Antibody variants against a DUF2442 domain-containing protein

The DUF2442 domain-containing protein from the Terrabacteria group posed a problem of mixed chemistry. Its site placed tryptophans, prolines and other nonpolar residues near acidic loops, so an antibody had to accommodate both groups that shed water readily and charges that are costly to bury. All structures and binding outcomes described here were computed, and none was measured in an experiment.

The target sequence was: MLIQDVSTDDDTLTVDLSDGRSIAAPLAWYPRLWHGTPDERSRWRLIGSGQGIHWPDLDEDISLEGLILGRPSNESQKSLNRWLSARSHSASS

The starting antibody Fv was: VH: QVQLVQSGAEVKKPGASVKVSCKGSGYTFTDYFMHWVRQAPGQRLEWIGEIFIKFGVFKYNQKFKGRVTLTVDISASTAYMELSSLRSEDTAVYYCARSHVAEFIKLDIWGQGTLVTVSS VL: DVVMTQSPLSLPVTPGEPASISCRSSQSLLKSNGTNGLNWYLQKPGQSPQLLIYGASNRASGVPDRFSGSGSGTDFTLKISRVEAEDVGVYYCMQSLQSPRTFGQGTKVEIK

Structure prediction before any mutation:
């Protein structure tokens, strides 16, 4: 069972699977996606032979196993704040 | 019983800051966003921002960016909104309201409101 | 920002008669999954707002079936089939499609 497609809106991450099912998870479970722009979220690629998703603009990885098990991001608040700060600095430049 | 209880009324001078608290009870606090909404006298409701309690991730209405800080204390089941550099135009009733992260965004439970008065 | 426009702004009603409130958005609130990011709230005199309708047409828990919502895209309607005295207050629509969340001006419903 592999990931076939990935889509987002303001509130939801939706992942379509090779067996015809879809998994939806709250976007806020993945803070980097939630803070990302629609364009940044639309630029994803499959990793791990279709068992993971990577967003290069956000440096975020999500595994199919984690999606099936309902596991939100385990990124610490400090790590997230560091990333948010660096990203805000870049946007200002 | 699900409820949101806010801190009491505040009177502030221009340029000061105010911090309003909102304590949730009777539900799983970390499964929700906390939203902050204000209502100036005779005006429409105005959304200030939202914070997902579990991760402390938050967004603000850009109108308030730079003056608004949203925080949470999960152990106390309490959310906070701090508004700095107060102006007379910030006089309003400030509400907290929750929405479940996994459902339609809807503000199903509201706090009682906190009047903040900014006067010279 | 998505601008929300309500009409009428004032609605005097006779108990037992129907009432209708319009809400129009400056852009479509329709999501790709076919749902609309549109909610209705009632603020009774001296009280906090309370949720009536979410997703344009779904009644919140405990809301009487005399309240109904309809519409899609940019045009939405809240109807009260038979107004009761307890229905007085200010009704707000709110878009929840995107940040910032924005409200209409409000419609004050009062008994004449």
């Amino acid at each position: 069972m592999l990931i076939q497609d990935v889509s987002t809106d303001d509130d939801t991450l939706t992942v379509d699977l090779s067996d015809g099912r879809s998994i939806a998870a709250p976007l806020a479970w993945y803070p980097r996606l939630w803070h990302g722009t629609p364009d940044e979220r639309s630029r994803w690629r499959l990793i791990g032979s279709g068992q993971g998703i990577h967003w290069p603009d956000l440096d975020e990885d999500i595994s199919l196993e984690g999606l099936i098990l309902g596991r939100p991001s385990n990124e610490s608040q400090k790590s997230l704040n560091r990333w948010l700060s660096a990203r805000s600095h870049s946007a200002s430049s | 019983q699900v409820q949101l209880v806010q801190s009491g009324a505040e009177v502030k001078k221009p340029g000061a800051s105010v911090k309003v608290s909102c304590k949730g009870s009777g539900y799983t606090f970390t499964d929700y966003f906390m939203h902050w909404v204000r209502q100036a006298p005779g005006q429409r409701l105005e959304w200030i921002g939202e914070i997902f309690i579990k991760f402390g991730v938050f967004k603000y209405n850009q109108k308030f960016k730079g003056r608004v800080t949203l925080t949470v204390d999960i152990s106390a089941s309490t959310a906070y909104m701090e508004l700095s550099s107060l102006r007379s135009e910030d006089t309003a009733v400030y509400y907290c309201a929750r929405s479940h992260v996994a459902e339609f965004i809807k503000l199903d439970i509201w706090g009682q409101g906190t009047l903040v008065t900014v006067s010279s | 920002d998505v601008v929300m426009t309500q009409s009428p702004l004032s609605l005097p009603v006779t108990p037992g008669e129907p009432a209708s409130i319009s809400c129009r958005s400056s852009q479509s609130l329709l999501k790709s999954n076919g749902t609309n990011g549109l909610n209705w709230y009632l603020q009774k005199p001296g009280q906090s707002p309370q949720l009536l309708i979410y997703g344009a047409s779904n009644r919140a828990s405990g809301v009487p079936d005399r309240f109904s919502g309809s519409g899609s895209g940019t045009d939405f309607t809240l109807k009260i089939s038979r107004v009761e005295a307890e229905d007085v207050g200010v009704y707000y629509c709110m878009q929840s499609l995107q940040s910032p969340r924005t409200f209409g001006q409000g419609t004050k419903v009062e008994i004449k």

Antibody residues carry the prefix H: or L: for the heavy or light chain, and target residues have no prefix. Numbering is sequential along each chain. Each candidate was built on the best design so far, called the template, and compared with it.

At the start, H:F33 of CDR-H1 lay against A28 and W34. In CDR-H2, H:E50, H:F52, H:F55, H:V57 and H:K59 together covered A28, W29, P31, W34, S73 and L80. The light chain supplied salt bridges, from L:K31 to D11 and from L:R101 to D10.

The first candidate, H:F58→T, decreased predicted affinity. The phenylalanine had only grazed W34 and H35, and the threonine variant could not be placed reliably on the target. The ring may have helped support CDR-H2, but the contacts did not explain the loss.

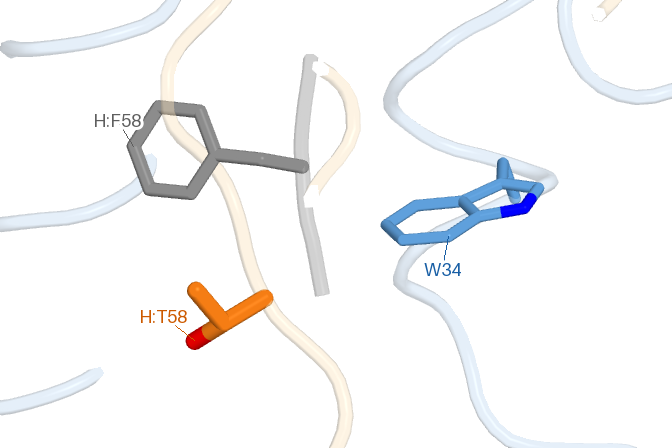
H:F58→T is shown near W34, with the old side chain gray, the new one orange and the target blue. Throughout, dashed lines are the polar contacts of just the one model drawn; the text follows the consensus of the predictions, so the two can differ.

H:V101→P, in CDR-H3, made the modelled interaction much stronger and gave a new template. Valine had skimmed P26, A28 and W29, whereas proline settled against P26. Proline restricts the backbone and may have held the loop in a favorable shape. Elsewhere, H:V57 gained A28, and the hydrogen bond from H:K59 moved from the backbone of W34 to that of D10. The improvement came even though L:K31 lost its salt bridge and H:E50 left W34 to sit near the like-charged D11.

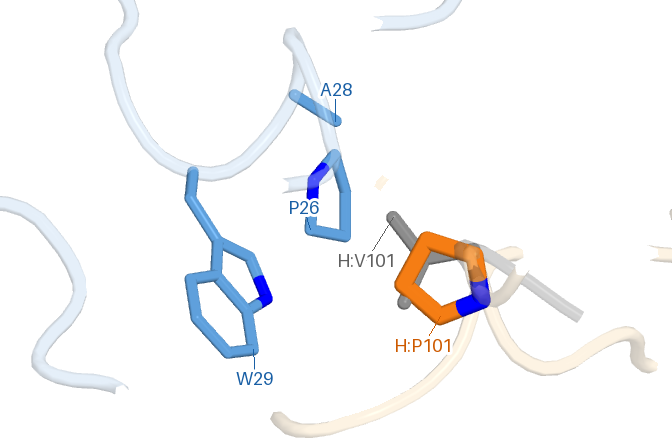
H:V101→P is shown with P26, A28 and W29.

With H:F33→I, predicted affinity decreased sharply. The ring had rested on A28 and W34, and without it no dependable binding arrangement emerged. Isoleucine is also hydrophobic, so the reach or flat shape of phenylalanine probably mattered.

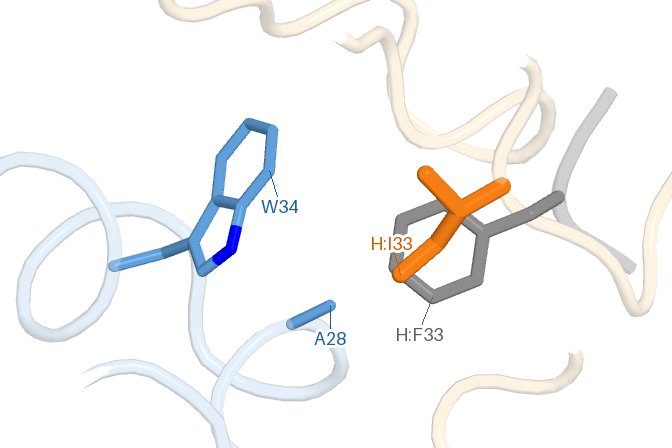
H:F33→I is shown with A28 and W34.

H:V57→L increased predicted affinity and was carried forward. Leucine kept valine's contacts with A28, P31 and W34 and extended to H35. Its extra carbon plausibly let it cover more of this helical surface without burying a polar group of its own.

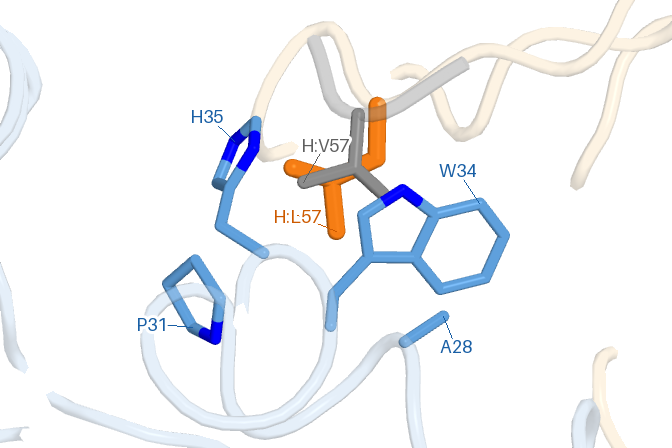
H:V57→L appears beside A28, P31, W34 and H35.

The pair H:G56→I + H:F58→I strengthened the modelled interaction, and this candidate became the template. H:I56 brushed Q77, where glycine had made no lasting contact, while H:I58 stayed at the fringe of W34 as phenylalanine had. H:F33 lost its packing on W34. These small shifts did not account for the gain, and neither mutation could be credited alone.

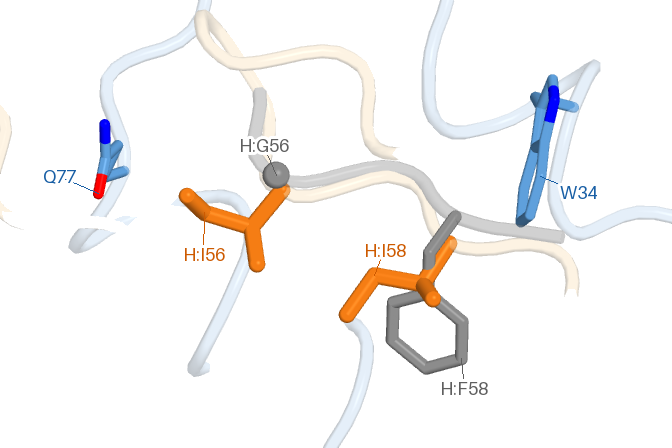
H:G56→I + H:F58→I are shown with W34 and Q77.

After H:F55→I, the modelled interaction was much weaker. Phenylalanine had spanned W29, P31, S73 and L80, while isoleucine met P31, Q77 and L80 as the antibody shifted on the target. H:F52 lost W29, H:L57 lost H35, and H:K59 lost the salt bridge it had by then formed with D11. New packing and a backbone hydrogen bond between H:I56 and Q77, plus contact between H:I105 and D11, did not compensate. The ring appeared to help position the whole loop.

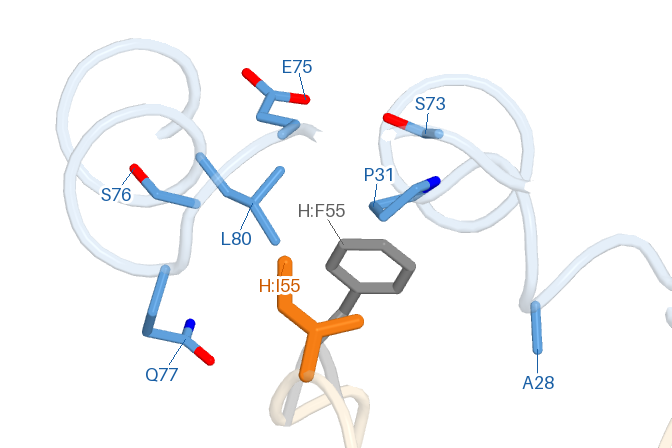
H:F55→I is shown among target residues including P31, S73, Q77 and L80.

H:E103→T + L:L97→Y left predicted affinity about the same, so the template was retained. In CDR-H3, threonine lightly touched A24, where glutamate had had no consistent partner. In CDR-L3, tyrosine only skirted D11, just as leucine had. Both positions seemed peripheral.

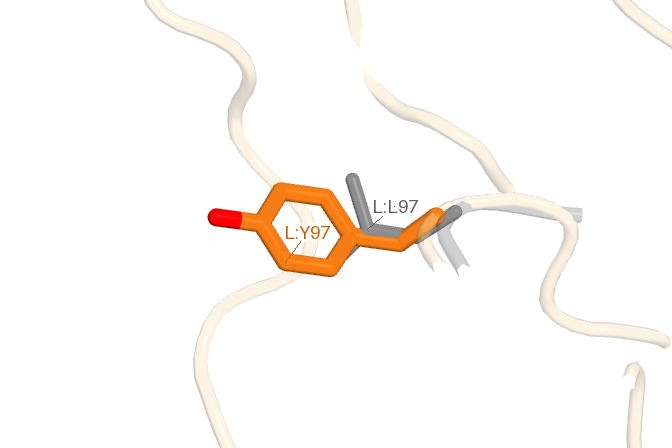
L:L97→Y is shown with no target residue near enough to be drawn.

H:S99→R also made little difference to the modelled interaction and was set aside. Neither side chain engaged the target steadily from this CDR-H3 position, although H:I105 gained contact with D11. The added positive charge formed no salt bridge, which may be why it brought no benefit at a site with acidic loops.

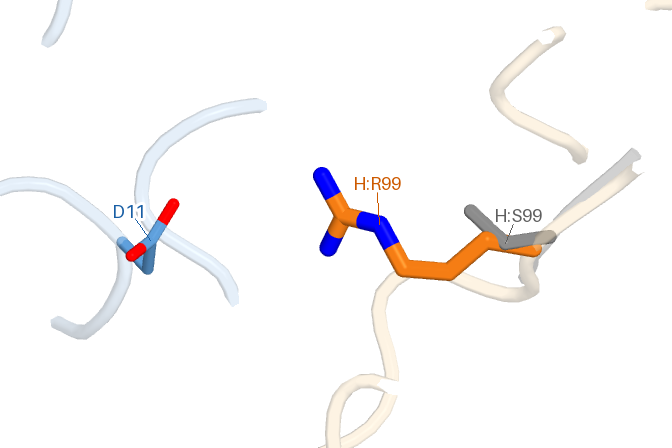
H:S99→R is shown with D11.

H:F52→H + H:F55→N caused a large decrease in predicted affinity. Histidine kept A28 but lost W29. Asparagine hydrogen-bonded to the backbone of A28 and kept P31, but gave up W29, S73 and L80. The hydrogen bond was probably a poor trade for so much nonpolar packing, though the cost of each mutation could not be separated.

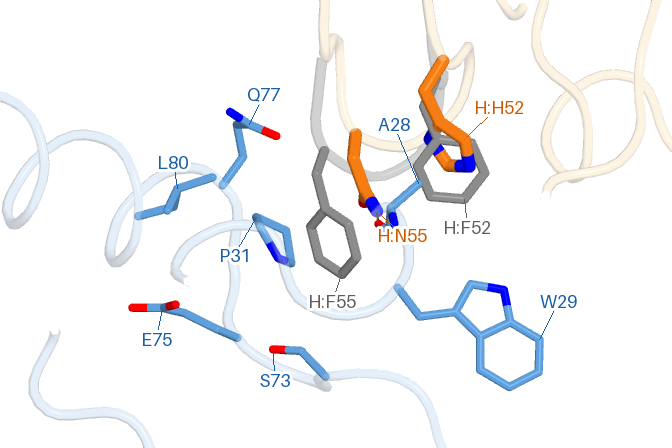
H:F52→H + H:F55→N appear among target residues including A28, W29, P31, S73 and L80.

H:F55→L greatly weakened the modelled interaction. Of phenylalanine's partners, leucine retained only P31. The salt bridge from H:K59 to D11 disappeared again, while H:I105 came against D11. As with isoleucine, a smaller aliphatic side chain seemed unable to span the surface from W29 to L80.

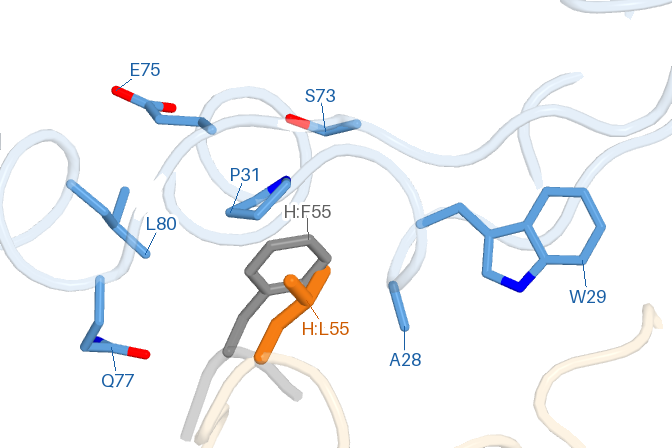
H:F55→L is shown with target residues including W29, P31, S73 and L80.

With H:F55→W, predicted affinity held roughly steady, and the template kept phenylalanine. Tryptophan preserved the contacts with W29, P31, S73 and L80, and added packing on E75 and a hydrogen bond to its backbone. H:K59 gained a hydrogen bond to the backbone of D10, but H:F52 lost W29. This suggested that a large aromatic ring was the main requirement, with no net reward for the extra contacts.

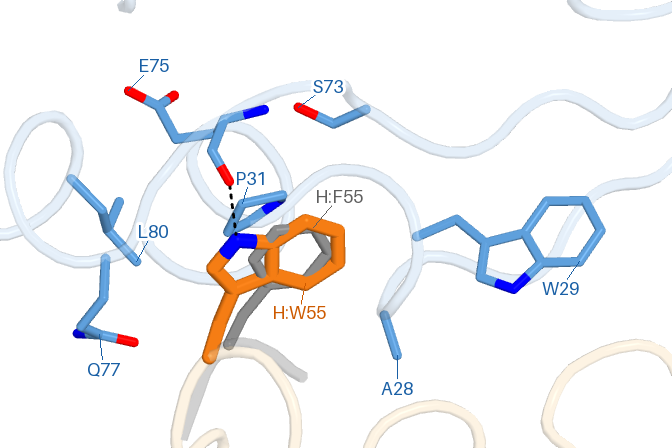
H:F55→W is shown with target residues including W29, P31, S73, E75 and L80.

The modelled interaction became far weaker with H:L57→D. Aspartate kept W34 but lost leucine's contacts with A28, P31 and H35. A short, charged side chain probably paid heavily to shed water against this largely nonpolar patch. Renewed packing of H:F33 on W34 and a hydrogen bond from H:K59 to the backbone of D10 did not make up the difference.

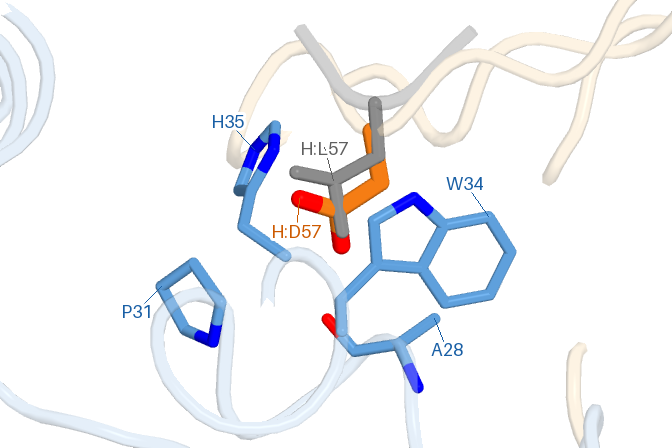
H:L57→D appears beside A28, P31, W34 and H35.

H:A102→F, in CDR-H3, left predicted affinity essentially unchanged and was not kept. The ring lay against P26, which alanine had scarcely reached, and H:I56 made fuller contact with Q77. The contacts did not reveal why this added packing brought no gain.

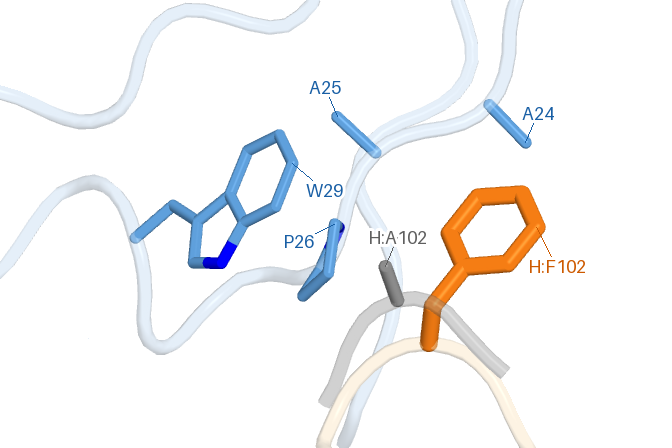
H:A102→F is shown with A24, A25, P26 and W29.

H:F33→I, tried again on the current template, decreased predicted affinity. Here phenylalanine had packed only on A28, and isoleucine made no persistent contact at all. The penalty was milder than before, perhaps because the ring no longer had W34 to lose.

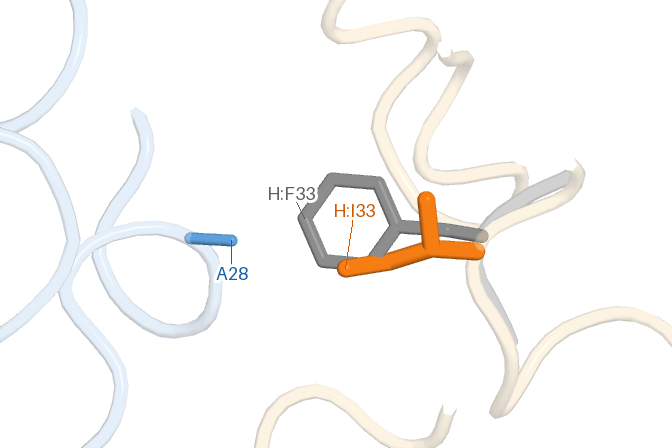
H:F33→I is shown with A28.

H:A102→T left the modelled interaction about as strong as before, and the template stood. Threonine, like alanine, only brushed P26, consistent with a tolerant position at the edge of the site.

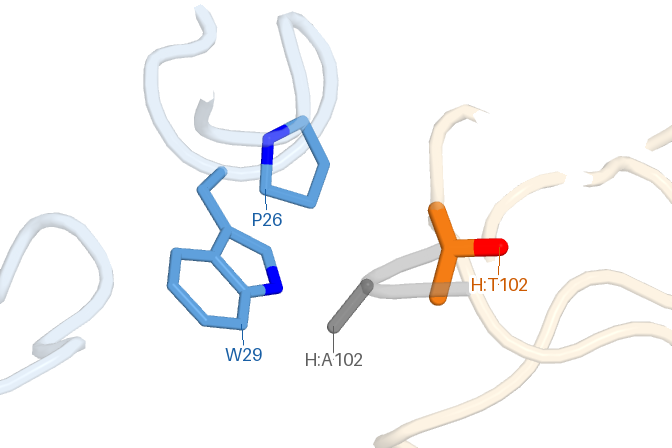
H:A102→T is shown with P26 and W29.

The best design overall carried H:G56→I + H:V57→L + H:F58→I + H:V101→P. Its predicted affinity was much higher than that of the start, and its interface was modelled with confidence. Its sequence was: VH: QVQLVQSGAEVKKPGASVKVSCKGSGYTFTDYFMHWVRQAPGQRLEWIGEIFIKFILIKYNQKFKGRVTLTVDISASTAYMELSSLRSEDTAVYYCARSHPAEFIKLDIWGQGTLVTVSS VL: DVVMTQSPLSLPVTPGEPASISCRSSQSLLKSNGTNGLNWYLQKPGQSPQLLIYGASNRASGVPDRFSGSGSGTDFTLKISRVEAEDVGVYYCMQSLQSPRTFGQGTKVEIK

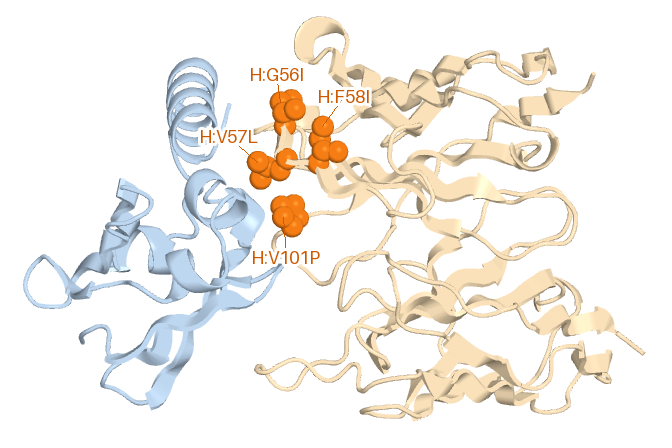
The whole final complex is shown with the target pale blue, the antibody pale orange and the side chains that differ from the start as orange spheres.

The predictions favored a nonpolar heavy-chain surface over the target's helical patch: aromatic H:F33 on A28, H:F52 on A28 and W29, and a large aromatic ring, phenylalanine or tryptophan, at H:55 across W29, P31, S73 and L80. They preferred leucine at H:57, reaching from A28 to H35, and proline at H:101 against P26. Isoleucines at H:56 and H:58 were favored as a pair, while the case for H:F52 rested on its contacts and a double mutation. H:K59 and L:R101 met the acidic loop through salt bridges to D11, although neither was varied. The changes to avoid were isoleucine at H:33, aliphatic or small polar residues at H:55, aspartate at H:57 and threonine at H:58. Extra bulk or charge at the margins, as at H:102 and H:99, brought no predicted benefit.